Nanobody mutations against a plasmid maintenance system killer protein

The site on this Enterobacteriaceae protein posed a problem of mixed chemistry. Aliphatic side chains and a tryptophan lay among acidic residues and exposed backbone, so a binder had to cover nonpolar surface without stranding the polar groups nearby. All structures here were computed, and every effect came from a model's assessment of the interface, with nothing measured.

Target sequence: MIKSFKSKKLKQFSKGDTSKVAQAHKKKIEIILNALDTATSILDLDLPGLDLHSYAEFTPVRWSLKVSANYRIFFEWDGANVNNVDYDDPH

Starting nanobody, 120 residues: QVQLQESGGGSVQAGGSLRLSCVASGSISSMLEVDWYRQAPGKQRELVAGIKLRGTTFYGDFVKGRFTISRDNAKNTVYLQMDSLKPEDTAVYYCAALVIVPGGKVKQYWGHGTQVTVSS

Here is the predicted structure of the unmutated complex.
């Protein structure tokens, strides 16, 4: 379950206001946010096409899932829930 | 309460081979990714190889096919087969693992390192 957002755009998206994100990304963002909200283990996020990636240099470990070539959704996993969901272009 | 222990280091002549092992012990549900790093005196730590839970592997550019990483999930063990060793491979080799611990959290652990010395 998603417990918090860092991204205002994604928080608004989760409430039904998708106007702050590019049209081309809306379907993928919806899929990712639903996966994040329903996950009961970090392994549930290791899905084909989402490219689950870890950033172990952060405390707690930071994770990401691929939206597009240029955009990823970032989050933290606390053992049961997803926190600090963020939206960024790693470029 | 997770510990990683490297073994298999030592001294060999150039062109020789070594097999490193990293054994994980303690309260472990699963190892998501295990990586080997190395560090020579005065240099930054660099990635040698990594292996993900589903078996995808990756290597540092300097490896050039000389090393092979593998894992045995039943033994919580990861191996690094190092062939065609060069003096430039002389370093302390560390394993690092991302581990699911009881309660479902993910943590990174590091081993203490094993010395590899390659003589001309």
């Amino acid at each position: 379950m998603i417990k918090s957002f860092k991204s205002k755009k994604l928080k608004q998206f989760s409430k039904g206001d998708t106007s702050k994100v590019a049209q081309a990304h809306k379907k993928k963002i919806e899929i990712i946010l639903n996966a994040l909200d329903t996950a009961t283990s970090i392994l549930d996020l290791d899905l084909p096409g989402l490219d689950l990636h870890s950033y172990a240099e952060f405390t707690p470990v930071r994770w990401s899932l691929k939206v597009s070539a240029n955009y990823r959704i970032f989050f933290e996993w606390d053992g049961a829930n997803v926190n600090n969901v963020d939206y960024d272009d790693p470029h | 309460q997770v510990q990683l222990q490297e073994s298999g280091g030592g001294s060999v002549q150039a062109g020789g081979s070594l097999r490193l092992s990293c054994v994980a012990s303690g309260s472990i549900s699963s190892m998501l990714e295990v990586d080997w790093y190395r560090q020579a005196p005065g240099k930054q730590r660099e990635l040698v190889a990594g292996i993900k839970l589903r078996g995808t592997t990756f290597y540092g550019d300097f490896v050039k096919g000389r090393f092979t990483i593998s894992r045995d999930n039943a033994k919580n063990t990861v191996y690094l087969q190092m062939d065609s060793l060069k003096p430039e491979d002389t370093a302390v080799y560390y394993c690092a693992a991302l581990v699911i611990v009881p309660g479902g959290k993910v943590k990174q652990y590091w081993g203490h390192g094993t010395q590899v010395t390659v003589s001309s």

Numbering runs sequentially along each chain and follows no antibody scheme. At the start, binder Leu32 in CDR1 lay against target Ile42, Leu43 and Trp63. In CDR2, Leu53 touched target Leu43 and Arg54 formed a salt bridge with target Asp46. CDR3 reached target Ile42, Leu43, Ala56, Trp63, Trp77 and Asp78. This design was the first reference, meaning the best design so far, on which each variant was built and against which it was compared.

Mutating Val106 to Phe and Gln108 to Phe in CDR3 gave a large predicted loss. Val106 had rested on target Ile42 and Trp63, and Gln108 on target Ala56. The variant had no reliable pose. Two rings may have crowded the loop, but neither could be blamed individually.

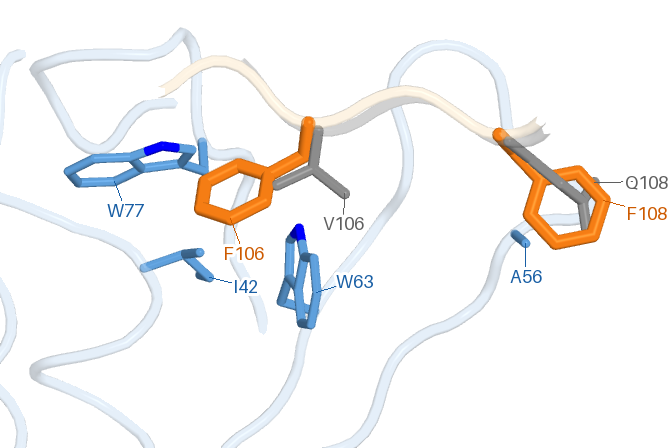
Val106 to Phe and Gln108 to Phe, laid onto the earlier pose near target Ile42, Ala56, Trp63 and Trp77, with old side chains gray, new ones orange and target residues blue. The close-ups each come from a single predicted structure, whose polar contacts are dashed; the description keeps to bonds found in a majority of the models.

Leu32 to Arg was strongly disfavored by the calculation. The model could no longer place the binder with confidence. Leucine had covered target Ile42, Leu43 and Trp63, and burying a charge on that greasy patch was probably costly.

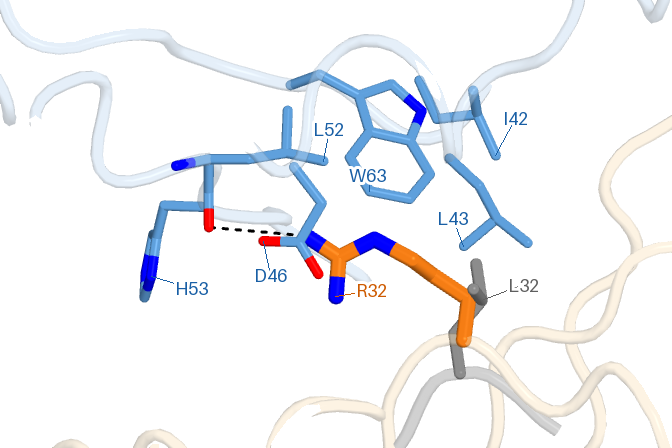
Leu32 to Arg, near target Ile42, Leu43, Asp46 and Trp63.

With Leu32 to Phe and, in CDR2, Phe58 to Arg, predicted binding was improved. Phe32 kept target Leu43 and Trp63, gave up Ile42 and reached Asp46 and Leu52. Binder Phe58 had made no lasting contact, and Arg58 only grazed target His53. The ring's wider reach was a plausible cause, although the mutations were not separated. This variant became the reference.

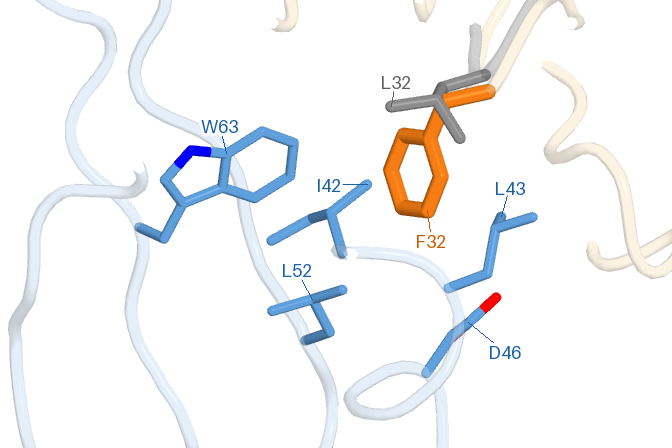
Leu32 to Phe, among target Ile42, Leu43, Asp46, Leu52 and Trp63.

Gly104 to Asn in CDR3 left predicted binding essentially unchanged. The backbone hydrogen bond to target Trp77 survived, while asparagine added a hydrogen bond to the backbone of target Thr40 and leaned on Gly79. These contacts brought no evident benefit, and glycine was kept.

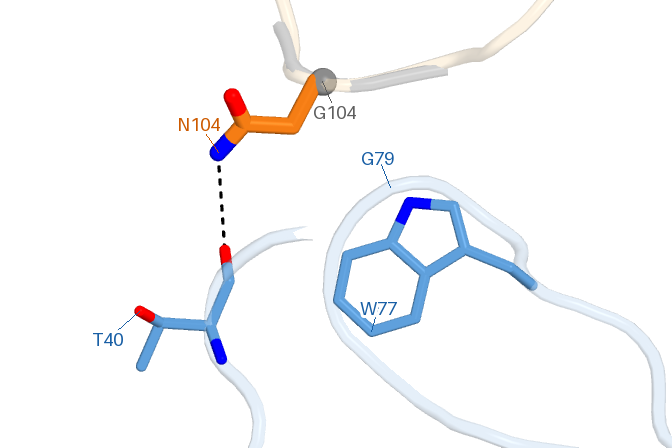
Gly104 to Asn, beside target Thr40, Trp77 and Gly79.

For Lys52 to Asp in CDR2, predicted affinity was far lower. In the reference, the lysine formed a salt bridge with target Asp46 and a hydrogen bond to the backbone of target Leu52. Aspartate could replace neither and would likely repel Asp46. No dependable pose emerged.

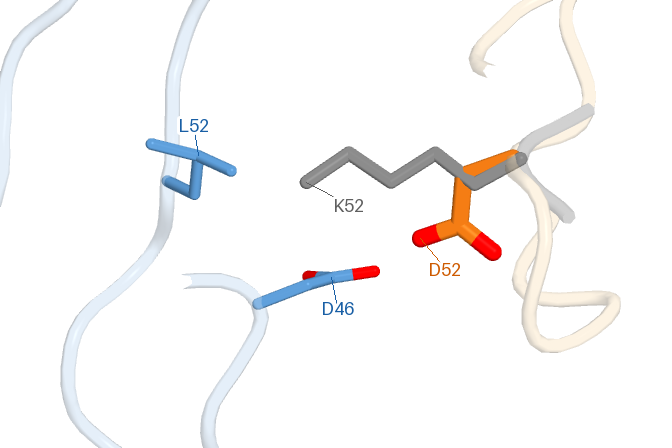
Lys52 to Asp, laid onto the earlier pose near target Asp46 and Leu52.

Gly104 to Thr with Lys105 to Phe produced a large predicted loss. Gly104 had bonded through its backbone to target Trp77, and Lys105 had lain against target Asp78. The new pose was too uncertain to interpret. Branched threonine may have strained the loop, or phenylalanine may have suited the acidic neighbor poorly.

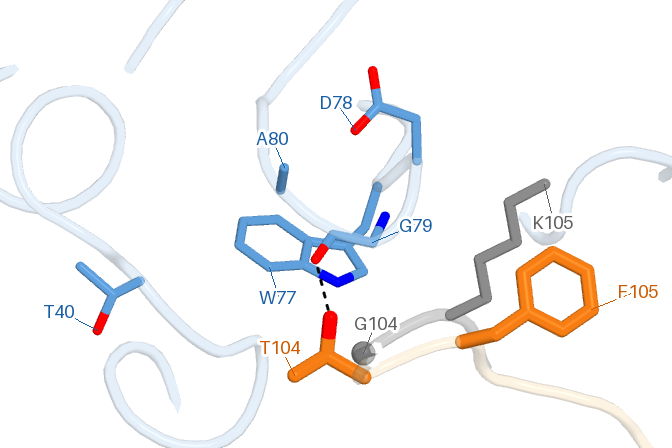
Gly104 to Thr and Lys105 to Phe, near target Thr40, Trp77, Asp78 and Gly79.

Phe32 to Arg made predicted binding much weaker. The ring had spanned target Leu43, Asp46, Leu52 and Trp63, whereas arginine yielded no trustworthy pose. As before, the nearby Asp46 apparently could not compensate for putting a charge on mostly nonpolar surface.

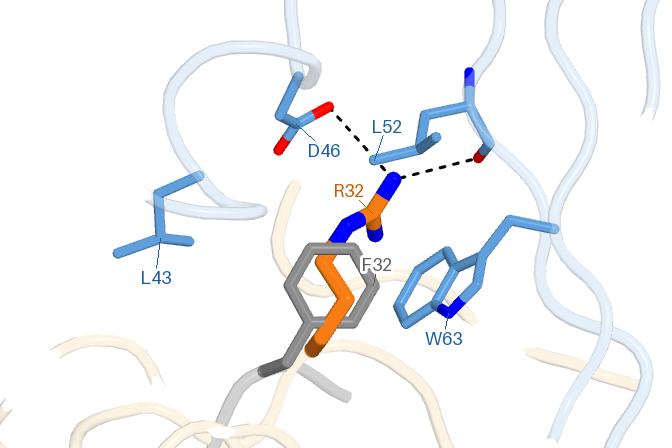
Phe32 to Arg, near target Leu43, Asp46, Leu52 and Trp63.

The calculation strongly disfavored Lys52 to Arg combined with Leu98 to Thr in CDR3. The binder's placement became uncertain. Arginine kept the charge but may have fitted poorly between target Asp46 and the Leu52 backbone. Leu98 had only brushed target Ser54, Ala56, Val61 and Trp63, yet its mutation could also have been responsible.

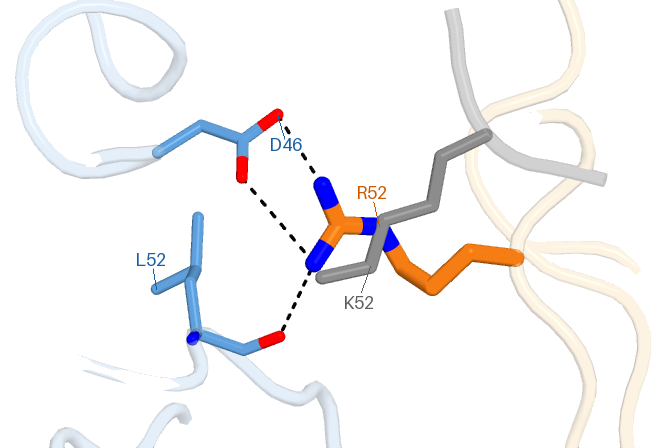
Lys52 to Arg, beside target Asp46 and Leu52.

When Glu33 to Asn in CDR1 was paired with Lys52 to Tyr, predicted binding was sharply reduced. Glu33 had hydrogen bonded to target Ser54, and tyrosine lacked the charge for the Asp46 salt bridge. With two polar contacts altered and no credible pose, the loss could not be apportioned.

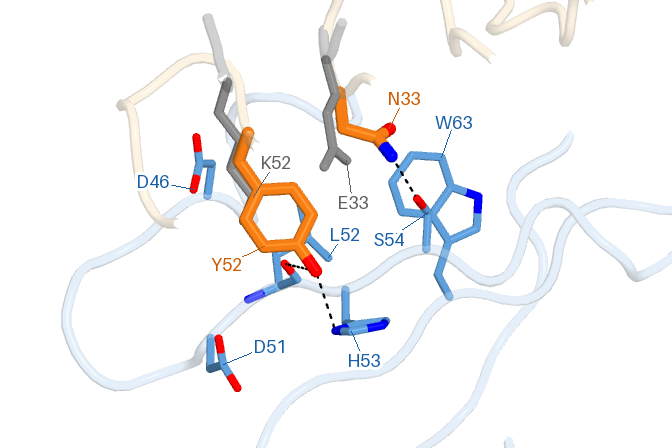
Glu33 to Asn and Lys52 to Tyr, near target Asp46, Leu52, His53 and Ser54.

Lys52 to Pro led to much lower predicted affinity. The binder adopted another pose, with proline only skimming target Asp78 and Gly79. The lysine's bonds to target Asp46 and Leu52 were gone, and proline may also have distorted CDR2.

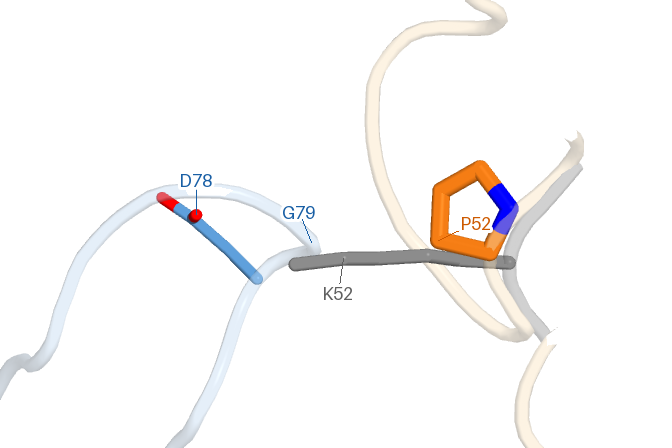
Lys52 to Pro, with the old binder laid onto the new pose near target Asp78 and Gly79.

Phe32 to Tyr together with Ile100 to Leu in CDR3 gave a predicted gain. Tyr32 still covered target Leu43, Asp46 and Trp63, and exchanged the Leu52 contact for a hydrogen bond to Asp46. A hydroxyl on a ring seemed well suited to this boundary between nonpolar and acidic surface. Leu100 held target Leu43 but released Ile42, and binder Leu53 left Leu43. Meanwhile, framework Tyr37 settled on target Ala56, hydrogen bonding to its backbone and to Glu57. The credit could not be divided, and both mutations entered the reference.

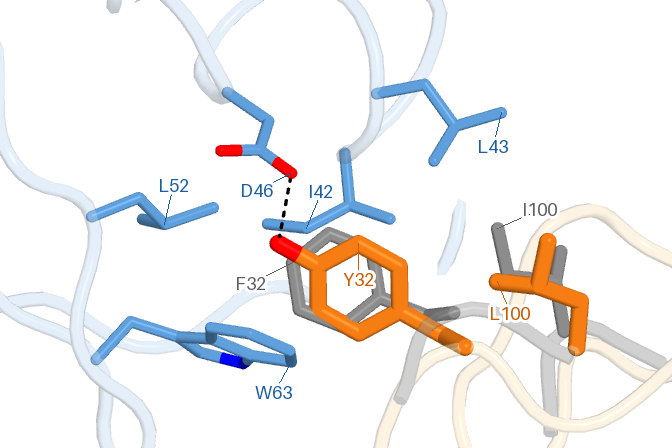
Phe32 to Tyr and Ile100 to Leu, among target Ile42, Leu43, Asp46, Leu52 and Trp63.

Tyr32 to Leu with Arg58 to Phe, both returns to starting residues, made predicted binding far weaker. The pose shifted, and Leu32 touched only target Trp63. In the reference, Arg58 had come to lie on target His53 and hydrogen bond to the side chain and backbone of Ser54, but phenylalanine made no stable contact. Tyr37 also lost its hold. New interactions of binder Lys52 with target His53, and binder Arg54 with target Asp46, evidently did not compensate.

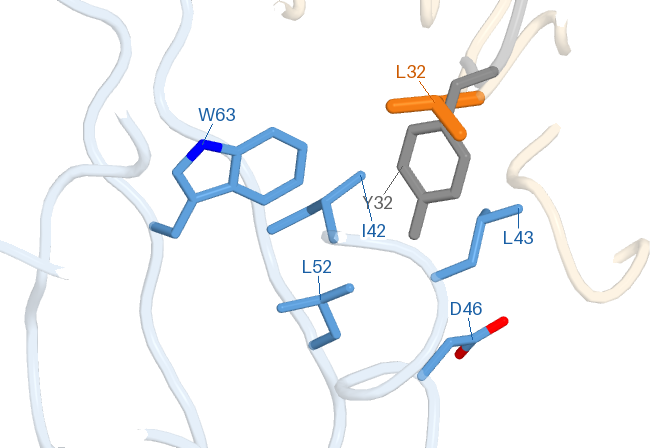
Tyr32 to Leu, near target Ile42, Leu43, Asp46, Leu52 and Trp63.

A large predicted loss followed Lys52 to Leu. The binder docked differently, with the leucine against target Gly79. Leucine could mimic the lysine's hydrocarbon stem but not its ammonium group, suggesting that the bonds to target Asp46 and the Leu52 backbone helped fix the pose.

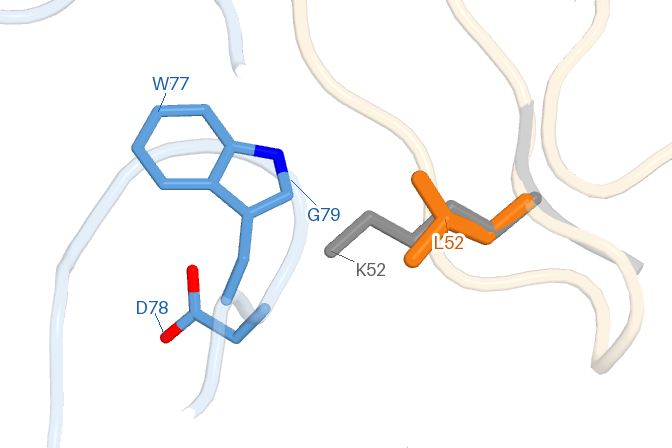
Lys52 to Leu, with the old binder laid onto the new pose near target Trp77, Asp78 and Gly79.

Predicted affinity was higher for Gln108 to Val. In the reference, glutamine touched target Val61 and hydrogen bonded to target Thr59 and the backbones of Ala56 and Phe58. Valine gave up those bonds and nestled against Ala56 and Val61, while binder Leu98 packed onto target Trp63. A compact nonpolar fit was apparently worth more here than hydrogen bonds that compete with water. This variant became the reference.

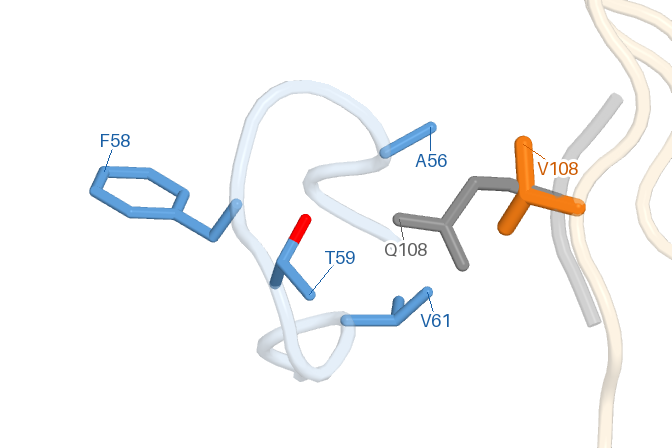
Gln108 to Val, beside target Ala56, Phe58, Thr59 and Val61.

Gly104 to Asn, repeated on this reference, made no appreciable difference to predicted binding. Asparagine again preserved the backbone bond to target Trp77 and reached Thr40 and Gly79. The position seemed to tolerate it without reward, and glycine stayed.

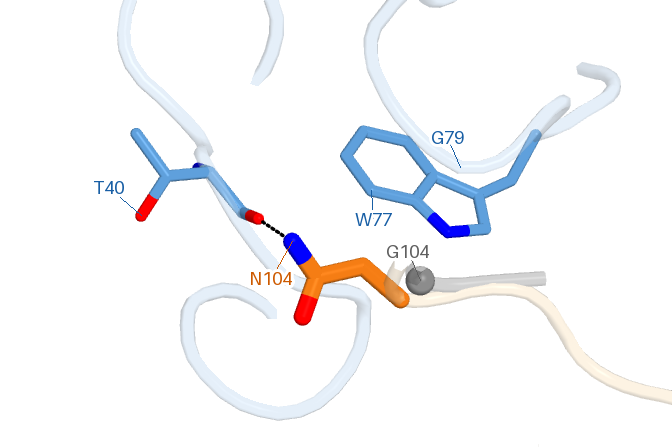
Gly104 to Asn, near target Thr40, Trp77 and Gly79.

With Val106 to Trp, predicted binding was greatly reduced. The indole retained target Ile42 and Trp63 and added Leu43, and binder Lys105 touched target Asp78. However, Leu100 came off target Leu43 and Lys52 stopped packing against Asp46. The larger ring probably disturbed its neighbors, and valine was retained.

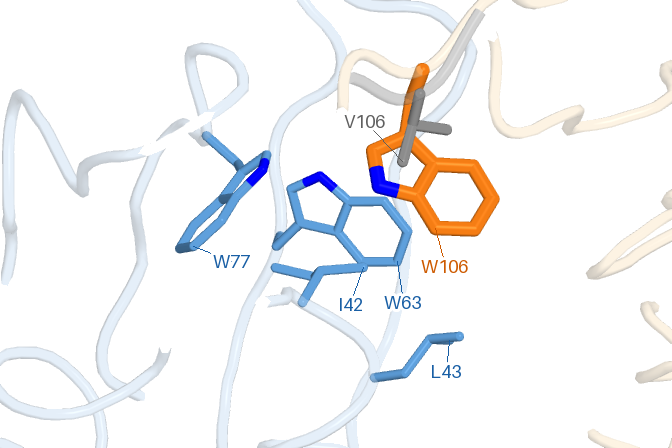
Val106 to Trp, among target Ile42, Leu43, Trp63 and Trp77.

The best design overall carried Leu32 to Tyr, Phe58 to Arg, Ile100 to Leu and Gln108 to Val. Its interface was modelled with confidence, and its predicted binding was far stronger than that of the start.

Final sequence: QVQLQESGGGSVQAGGSLRLSCVASGSISSMYEVDWYRQAPGKQRELVAGIKLRGTTRYGDFVKGRFTISRDNAKNTVYLQMDSLKPEDTAVYYCAALVLVPGGKVKVYWGHGTQVTVSS

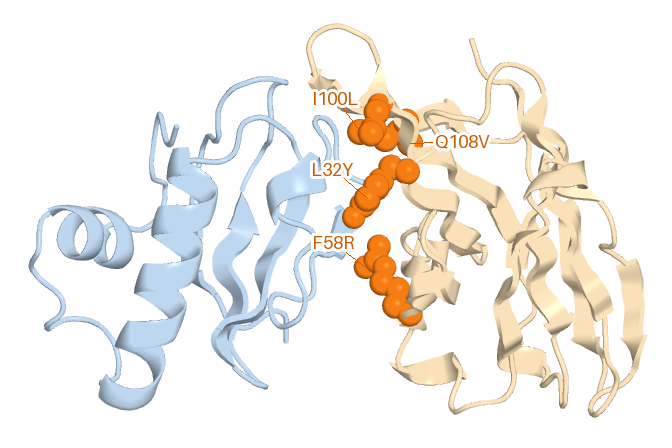
The whole final complex, with the target pale blue, the binder pale orange and side chains that differ from the start as orange spheres.

For this target, the predictions favored a nonpolar center held by well-placed polar contacts. Target Ile42, Leu43, Ala56, Val61 and Trp63 were best covered by an aromatic ring at binder position 32 and modest aliphatic side chains at 98, 100, 106 and 108. Target Asp46 was met by the Tyr32 hydroxyl and by Lys52, which no variant replaced without a large predicted loss. Around the rim, binder Glu33 and Arg58 bonded to target Ser54, Tyr37 engaged Ala56 and Glu57, Trp110 rested on Ala56, and the Gly104 backbone bonded to Trp77, although these were not shown individually to be essential. The calculations argued against arginine at 32, removing the lysine at 52 and bulky rings at 106, and they gave no reward for asparagine's extra contacts at 104.